# Side-chain replacements in an antibody Fv against a DUF6455 domain protein

Target, a DUF6455 domain-containing protein from Hyphomicrobiales: MRIPDIFQRMTWRADLMEAMIRKLGLSGQIRHLRDTAQVMGNAAHRCLNCEQPDACQEWLARENSPRHPPGYCRNREFFERIIAETEADTRVSSSS

Starting Fv: VH: EVQLQQSGTVLARPGASVKMSCEASGYTSIRAYYHWLKKRPGQGLEWIGTIFELIFKESYNQRFKGKAKLTAVTSTSTAYMELSSLTNEDSAVYYCTRQYMSLLLLREETYWGQGTTLTVSS VL: DIQMTQTTSSLSASLGDRVTISCRASQDVGEFLTWYQQKPDGTVKLLIYYTSRLYSGVPSRFSGSGSGTDYSLTISNLEQEDVANYFCQQLYRSPYTFGGGTKLEIK

In silico complex, binder last:
Amino acid sequence: MRIPDIFQRMTWRADLMEAMIRKLGLSGQIRHLRDTAQVMGNAAHRCLNCEQPDACQEWLARENSPRHPPGYCRNREFFERIIAETEADTRVSSSS
Amino acid sequence: EVQLQQSGTVLARPGASVKMSCEASGYTSIRAYYHWLKKRPGQGLEWIGTIFELIFKESYNQRFKGKAKLTAVTSTSTAYMELSSLTNEDSAVYYCTRQYMSLLLLREETYWGQGTTLTVSS
Amino acid sequence: DIQMTQTTSSLSASLGDRVTISCRASQDVGEFLTWYQQKPDGTVKLLIYYTSRLYSGVPSRFSGSGSGTDYSLTISNLEQEDVANYFCQQLYRSPYTFGGGTKLEIK
């Protein structure tokens, strides 16, 4: 792949971010956040500054149904929080 | 489908500033670029600059740095371009486009506004 | 800056014809090449992106090809509604420059 300029790099990093969200099954939870635009913008900034885009792409191609993001992911803490909240909501829902 | 409505014709004097708008509707994602383009009669289209709505990152053609300032307001789905220190060379039709692009999926959607005519006269 | 050249500024053809419009870049643009259609009423629509990918709703008689510096738009089985200005844009390197356009007319 040719080395893209900033326009193409921003596009590529947004692609990886959204692919990670889908791979982790978090699209629904993130869509219902109160300030989704700012949350997604913050996540995109972290991906734009990520030094491991190739590892991210390979991980996305390799993993089938991962429960957690890779350790190098700059959005790891954000995703783990959403995962933990999703698991807590599931336990509450099954009790009714 | 996505629709872009640009603000109306502007008549301005040299030295003034103008701020144009581009209101978008019908899209499903804020992951998009707003591009601004200049078209003068007898000349090709020129790319002025781009703002990536998701992170509000601006990028400009060097020829327009200091001339154009791009902003966007997600809550009103509107992108803006301000042109300053107007001269006769700024008289043109200005287009706004809204672009979704994915390199991973090799997908693009680009929609054009109808254009805003600016006439600068002394 | 990457210069985009469409050497043919206007083209006249008959209904049912196949026409090819060229776009040449001053340097390799990595197939980040887009084609637009501007109708006589001034409206502009995306036709083809990434050299050869047809945008949704665009008739299959439109096709694109090319690599490196040489790119083409082909319209098969020309119809009256295809009367328009066709222009390319490279999205490889800022500033994202346009070709000068090729106006297509029906005889």

The site is largely helical. In the starting model, VL meets the target's Arg2, Asp5, Phe7 and Gln8, while VH covers the stretch from Phe7 to Glu18 and a second patch from Ala37 to His45. Binder residues are marked VH or VL, unmarked residues are the target's, and numbering is sequential along each chain. All structures and binding outcomes here come from computation, not experiment.

## Trial 1: VH H35M, VL Y96F

With VH H35M and VL Y96F, the Fv is expected to be a much weaker binder than the starting design. Both original residues pack against Phe7, and VL Tyr96 also hydrogen-bonds to Asp5. Phenylalanine lacks the hydroxyl for that bond, but the variant has no reliable modelled pose, so the cause is uncertain.

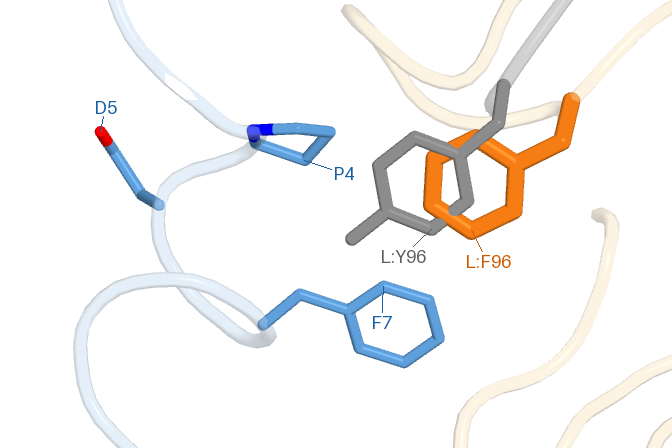
VL Y96F beside Pro4, Asp5 and Phe7, with the old side chain gray, the new one orange and target residues blue. Only one of the repeated predictions is pictured each time, with dashes for its possible hydrogen bonds; the discussion ignores those that don't recur across predictions.

## Trial 2: VH L103N, VL S94P

VH L103N with VL S94P is expected to bind about as well as the starting design. VH Asn103 trades packing on Gln8, Thr11 and Trp12 for a hydrogen bond to Gln8, keeping its backbone bond to Asp15. VL Pro94, lacking a backbone NH, rests against Asp5 instead of bonding to it. Neither replacement is kept.

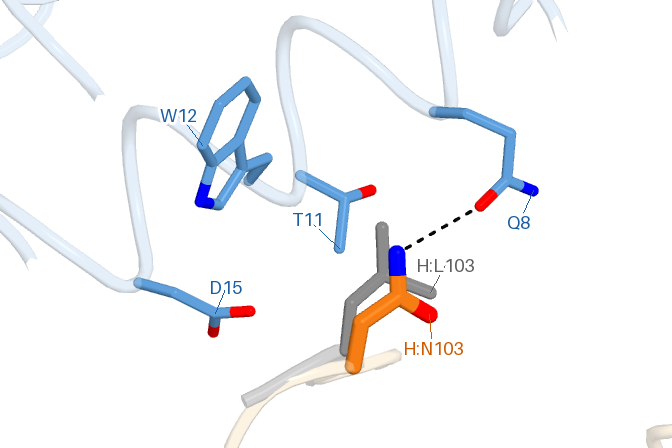
VH L103N with Gln8, Thr11, Trp12 and Asp15.

## Trial 3: VH S102K, VH L103Y, VL Y92I

A much weaker binder is expected from VH S102K, VH L103Y and VL Y92I. VH Lys102 gives up serine's hydrogen bond to Asp15 for a salt bridge with Glu18, but lies near Arg22, which may repel it. VH Tyr103 packs on Phe7 and Trp12, leaving Gln8 and Thr11, and VL Ile92 moves from Arg2 and Gln8 to Pro4 and Asp5.

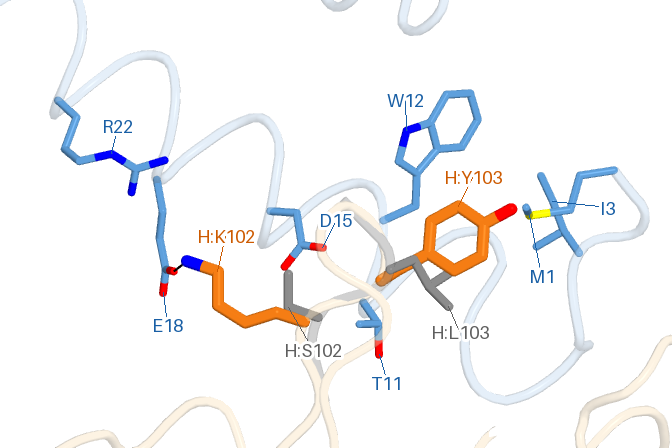
VH L103Y and S102K with Thr11, Trp12, Asp15, Glu18 and Arg22.

## Trial 4: VH I30L, VL Y92L

Expected binding is essentially unchanged by VH I30L and VL Y92L, and neither is kept. The leucines preserve packing on Ala37 and Arg2, respectively. The backbone bond from VL position 92 to Gln8 disappears, suggesting that it is dispensable.

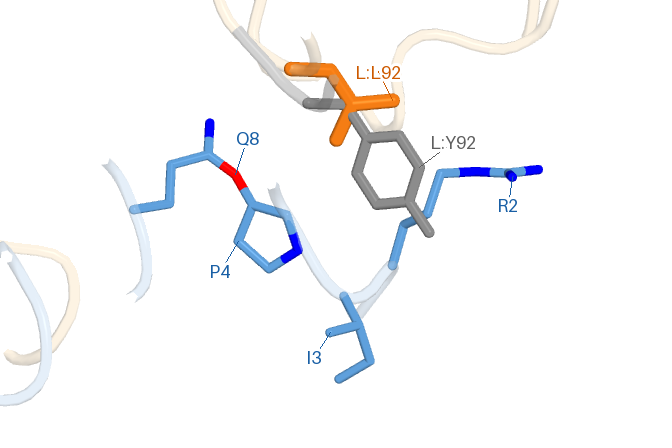
VL Y92L with Arg2, Ile3, Pro4 and Gln8.

## Trial 5: VH S102N, VH L103Y

The variant carrying VH S102N and VH L103Y is expected to be a weaker binder. VH Asn102 touches Asp15 without serine's hydrogen bond. VH Tyr103 bonds to Gln8 and reaches Met1 but leaves Trp12. As in trial 3, either the lost serine bond or the bulky tyrosine could be responsible.

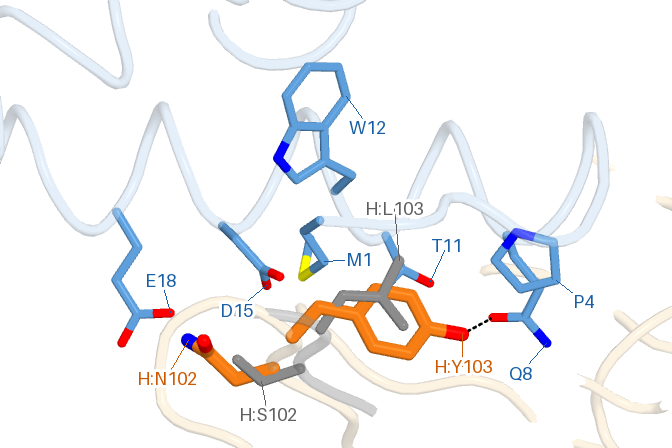
VH L103Y and S102N with Met1, Gln8, Thr11, Trp12 and Asp15.

## Trial 6: VH I30L, VL F32I, VL S94N

Together, VH I30L, VL F32I and VL S94N leave expected binding about the same. VH Leu30 still meets Ala37, and VL Asn94 retains the backbone bond to Asp5. VL Ile32 only grazes Gln8, where phenylalanine packed, so that contact appears to contribute little. The starting design remains the best design so far.

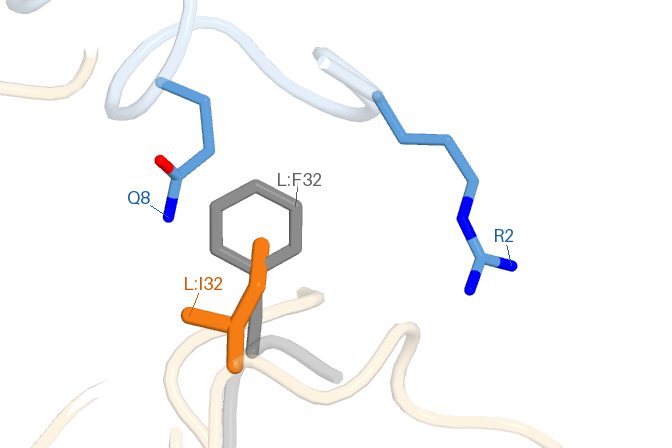
VL F32I with Arg2 and Gln8.

## Trial 7: VH I30T, VH I55V

VH I30T with VH I55V is expected to be a stronger binder and becomes the best design so far. VH Thr30 nearly loses contact with Ala37. The shorter VH Val55 leaves Met10 and Gly41, keeps Ala44 and His45, and gains Leu48. Valine may fit this helical surface better, although its effect is not isolated.

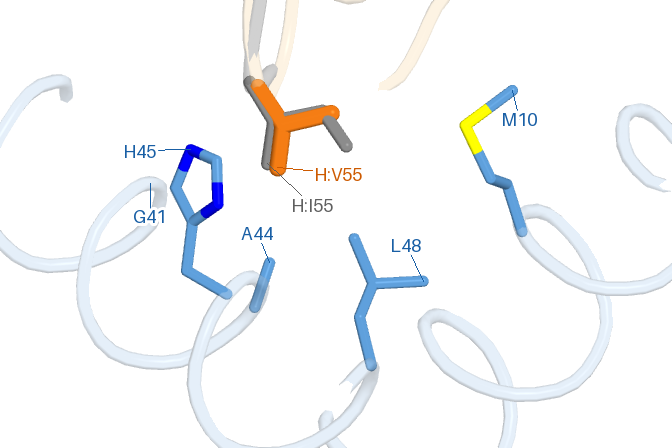
VH I55V with Met10, Gly41, Ala44, His45 and Leu48.

## Trial 8: VH S59D, VL F32W

Adding VH S59D and VL F32W gives what is expected to be a weaker binder. VH position 59 has no consistent target contact before or after. VL Trp32 leaves Gln8 for Met1, Pro4 and the Arg2 backbone, while VH Arg31 loses its bond to the Thr11 backbone. The larger ring may disturb how the Fv sits.

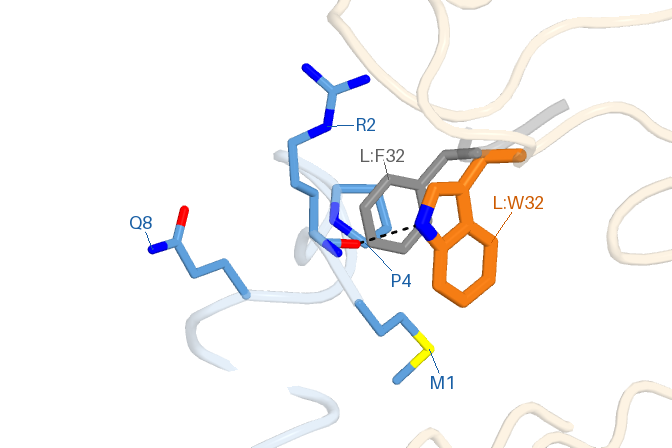
VL F32W with Met1, Arg2, Pro4 and Gln8.

## Trial 9: VH Y33F, VH V55S

The combination of VH Y33F and VH V55S is expected to be a much weaker binder. Without a hydroxyl, VH Phe33 loses the hydrogen bonds to Thr11 and the Phe7 backbone, and packs on Ile6 and Thr11. Small, polar VH Ser55 abandons Ala44, His45 and Leu48. The pose shifts, and VH Leu54 also comes away from Met40 and Ala44.

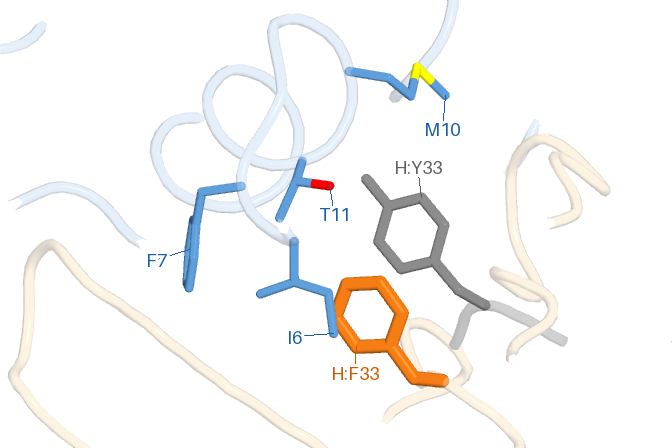
VH Y33F with Ile6, Phe7, Met10 and Thr11.

## Trial 10: VH R31D, VL Y92W

With VH R31D and VL Y92W, a much weaker binder is expected, and no dependable pose emerges. VH Arg31 forms salt bridges with Asp15 and Glu18, so an aspartate would probably be repelled. Tryptophan also adds bulk where VL Tyr92 meets Arg2, Ile3 and Gln8, and the effects cannot be separated.

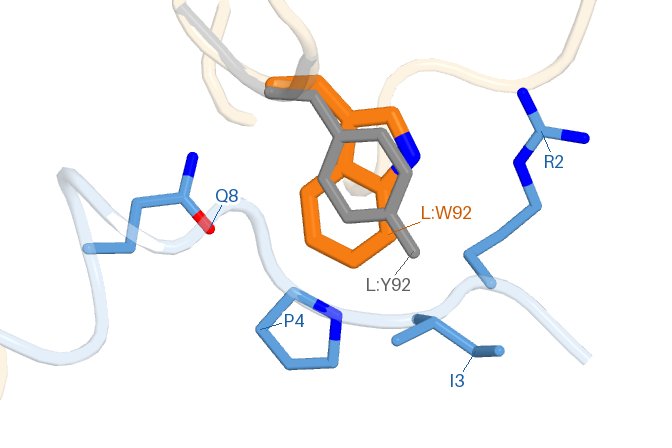
VL Y92W, with the variant overlaid on the earlier design's pose, beside Arg2, Ile3, Pro4 and Gln8.

## Trial 11: VH Y33V, VH F52Y

VH Y33V plus VH F52Y is expected to be a much weaker binder. VH Val33 makes no lasting target contact, forfeiting tyrosine's packing and hydrogen bonds. VH Tyr52 extends from Met10 to Phe7 and Thr11 and bonds to the Met10 backbone, apparently without making up for the missing ring.

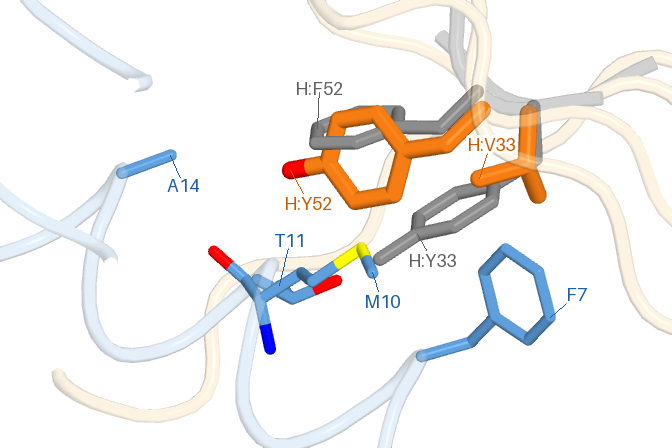
VH F52Y and Y33V with Phe7, Met10, Thr11 and Ala14.

## Trial 12: VH Y33F, VH M101Q, VL S94T

A stronger binder is expected from VH Y33F, VH M101Q and VL S94T, and all are carried forward. VH Phe33 keeps its ring on Phe7, while VH Gln101 adds a hydrogen bond to Thr11, which methionine only packed against. This may substitute for the lost tyrosine hydroxyl. VL Thr94 trades a backbone bond to Asp5 for packing on Phe7. VH Phe33 is thus tolerated here, casting suspicion on VH Ser55 in trial 9, though the partner replacements differ.

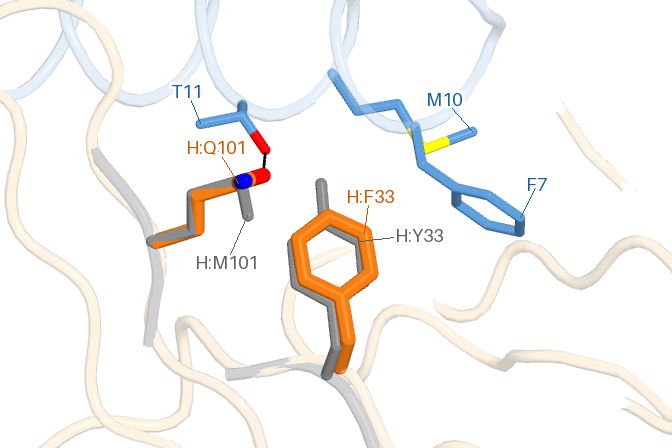
VH Y33F and M101Q with Phe7, Met10 and Thr11.

## Trial 13: VH L54R, VH L104F, VL T94S

VH L54R, VH L104F and VL T94S yield what is expected to be a weaker binder than the best design so far. VH Arg54 gains a salt bridge with Glu18 but leaves Met40. VH Phe104 spreads beyond Asp15 onto Trp12, Leu16, Ala19 and Gln57. VL Ser94 regains the Asp5 bond and loses Phe7. The contacts do not clearly explain the decline.

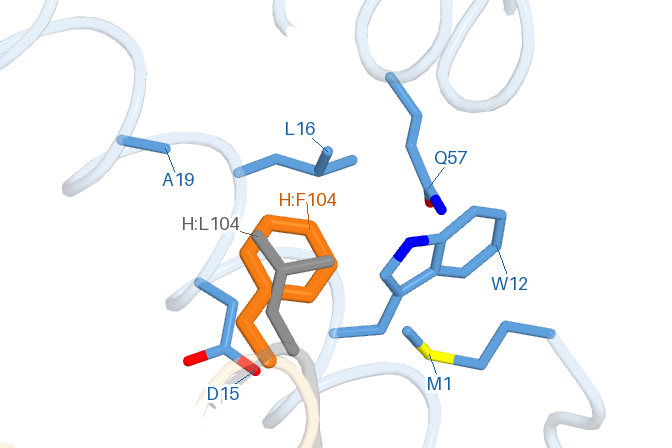
VH L104F with Trp12, Asp15, Leu16, Ala19 and Gln57.

## Trial 14: VH L54R, VL F32L, VL Y96Q

The Fv with VH L54R, VL F32L and VL Y96Q is expected to be a much weaker binder. VH Arg54 again pairs with Glu18, this time retaining Met40 and Ala44, and VL Leu32 keeps the Gln8 contact. VL Gln96 loses Asp5 and only brushes Phe7. Together with trial 1, this suggests that VL Tyr96 matters.

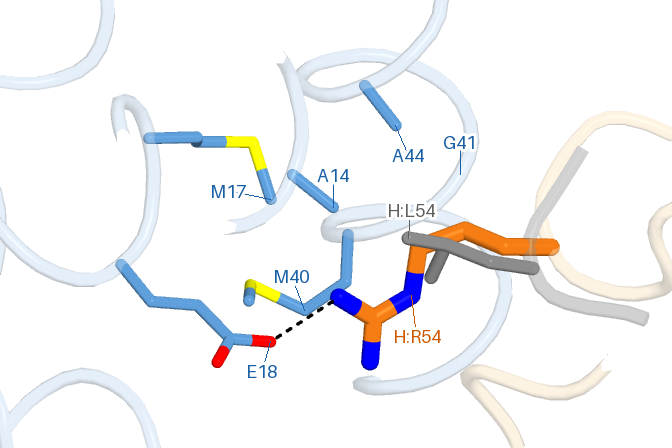
VH L54R with Ala14, Met17, Glu18, Met40 and Ala44.

## Trial 15: VH K57I, VH S59D

With VH K57I and VH S59D, the Fv is expected to be a stronger binder, and both are kept. VH Ile57 retains lysine's contact with Met10 and adds His45, plausibly suiting this surface better without the charge. VH Asp59 touches Phe7, as serine does in the preceding best design, so its contribution is unclear.

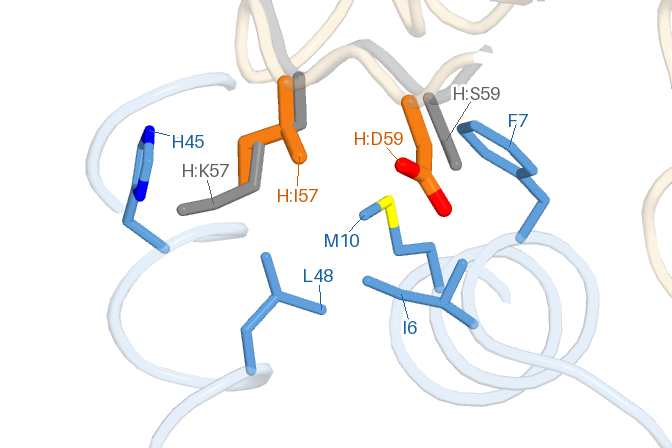
VH K57I and S59D with Ile6, Phe7, Met10, His45 and Leu48.

## Final design

The best design overall comes from trial 15 and is expected to be a much stronger binder than the starting Fv. It carries VH I30T, Y33F, I55V, K57I, S59D and M101Q, plus VL S94T, and its interface is modelled with confidence.

Final Fv: VH: EVQLQQSGTVLARPGASVKMSCEASGYTSTRAFYHWLKKRPGQGLEWIGTIFELVFIEDYNQRFKGKAKLTAVTSTSTAYMELSSLTNEDSAVYYCTRQYQSLLLLREETYWGQGTTLTVSS VL: DIQMTQTTSSLSASLGDRVTISCRASQDVGEFLTWYQQKPDGTVKLLIYYTSRLYSGVPSRFSGSGSGTDYSLTISNLEQEDVANYFCQQLYRTPYTFGGGTKLEIK

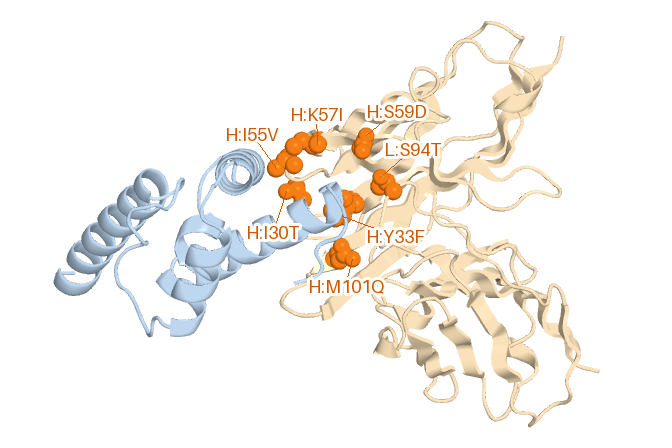
The final complex, with the target pale blue, the binder pale orange and side chains that differ from the start as orange spheres.

## What the predictions favor

The predictions favor surrounding Phe7 with an aromatic ring at VH 33, threonine at VL 94 and tyrosine at VL 96, whose hydroxyl also bonds to Asp5. Thr11 appears to suit a hydrogen-bonding side chain such as VH Gln101. The acidic Asp15 and Glu18 suit the positive VH Arg31, with small VH Ser102 and the backbone of VH 103 and 104 also bonding to Asp15. Met10 and the patch from Met40 to Leu48 favor nonpolar side chains: VH Phe52, Leu54, Val55 and Ile57.

Changes to avoid include an acid at VH 31, a small side chain at VH 33, serine at VH 55, arginine at VH 54, replacing VL Tyr96, and extra bulk at VH 102–104 or VL 32 and 92. Each is tested only in combination, so these cautions remain inferences.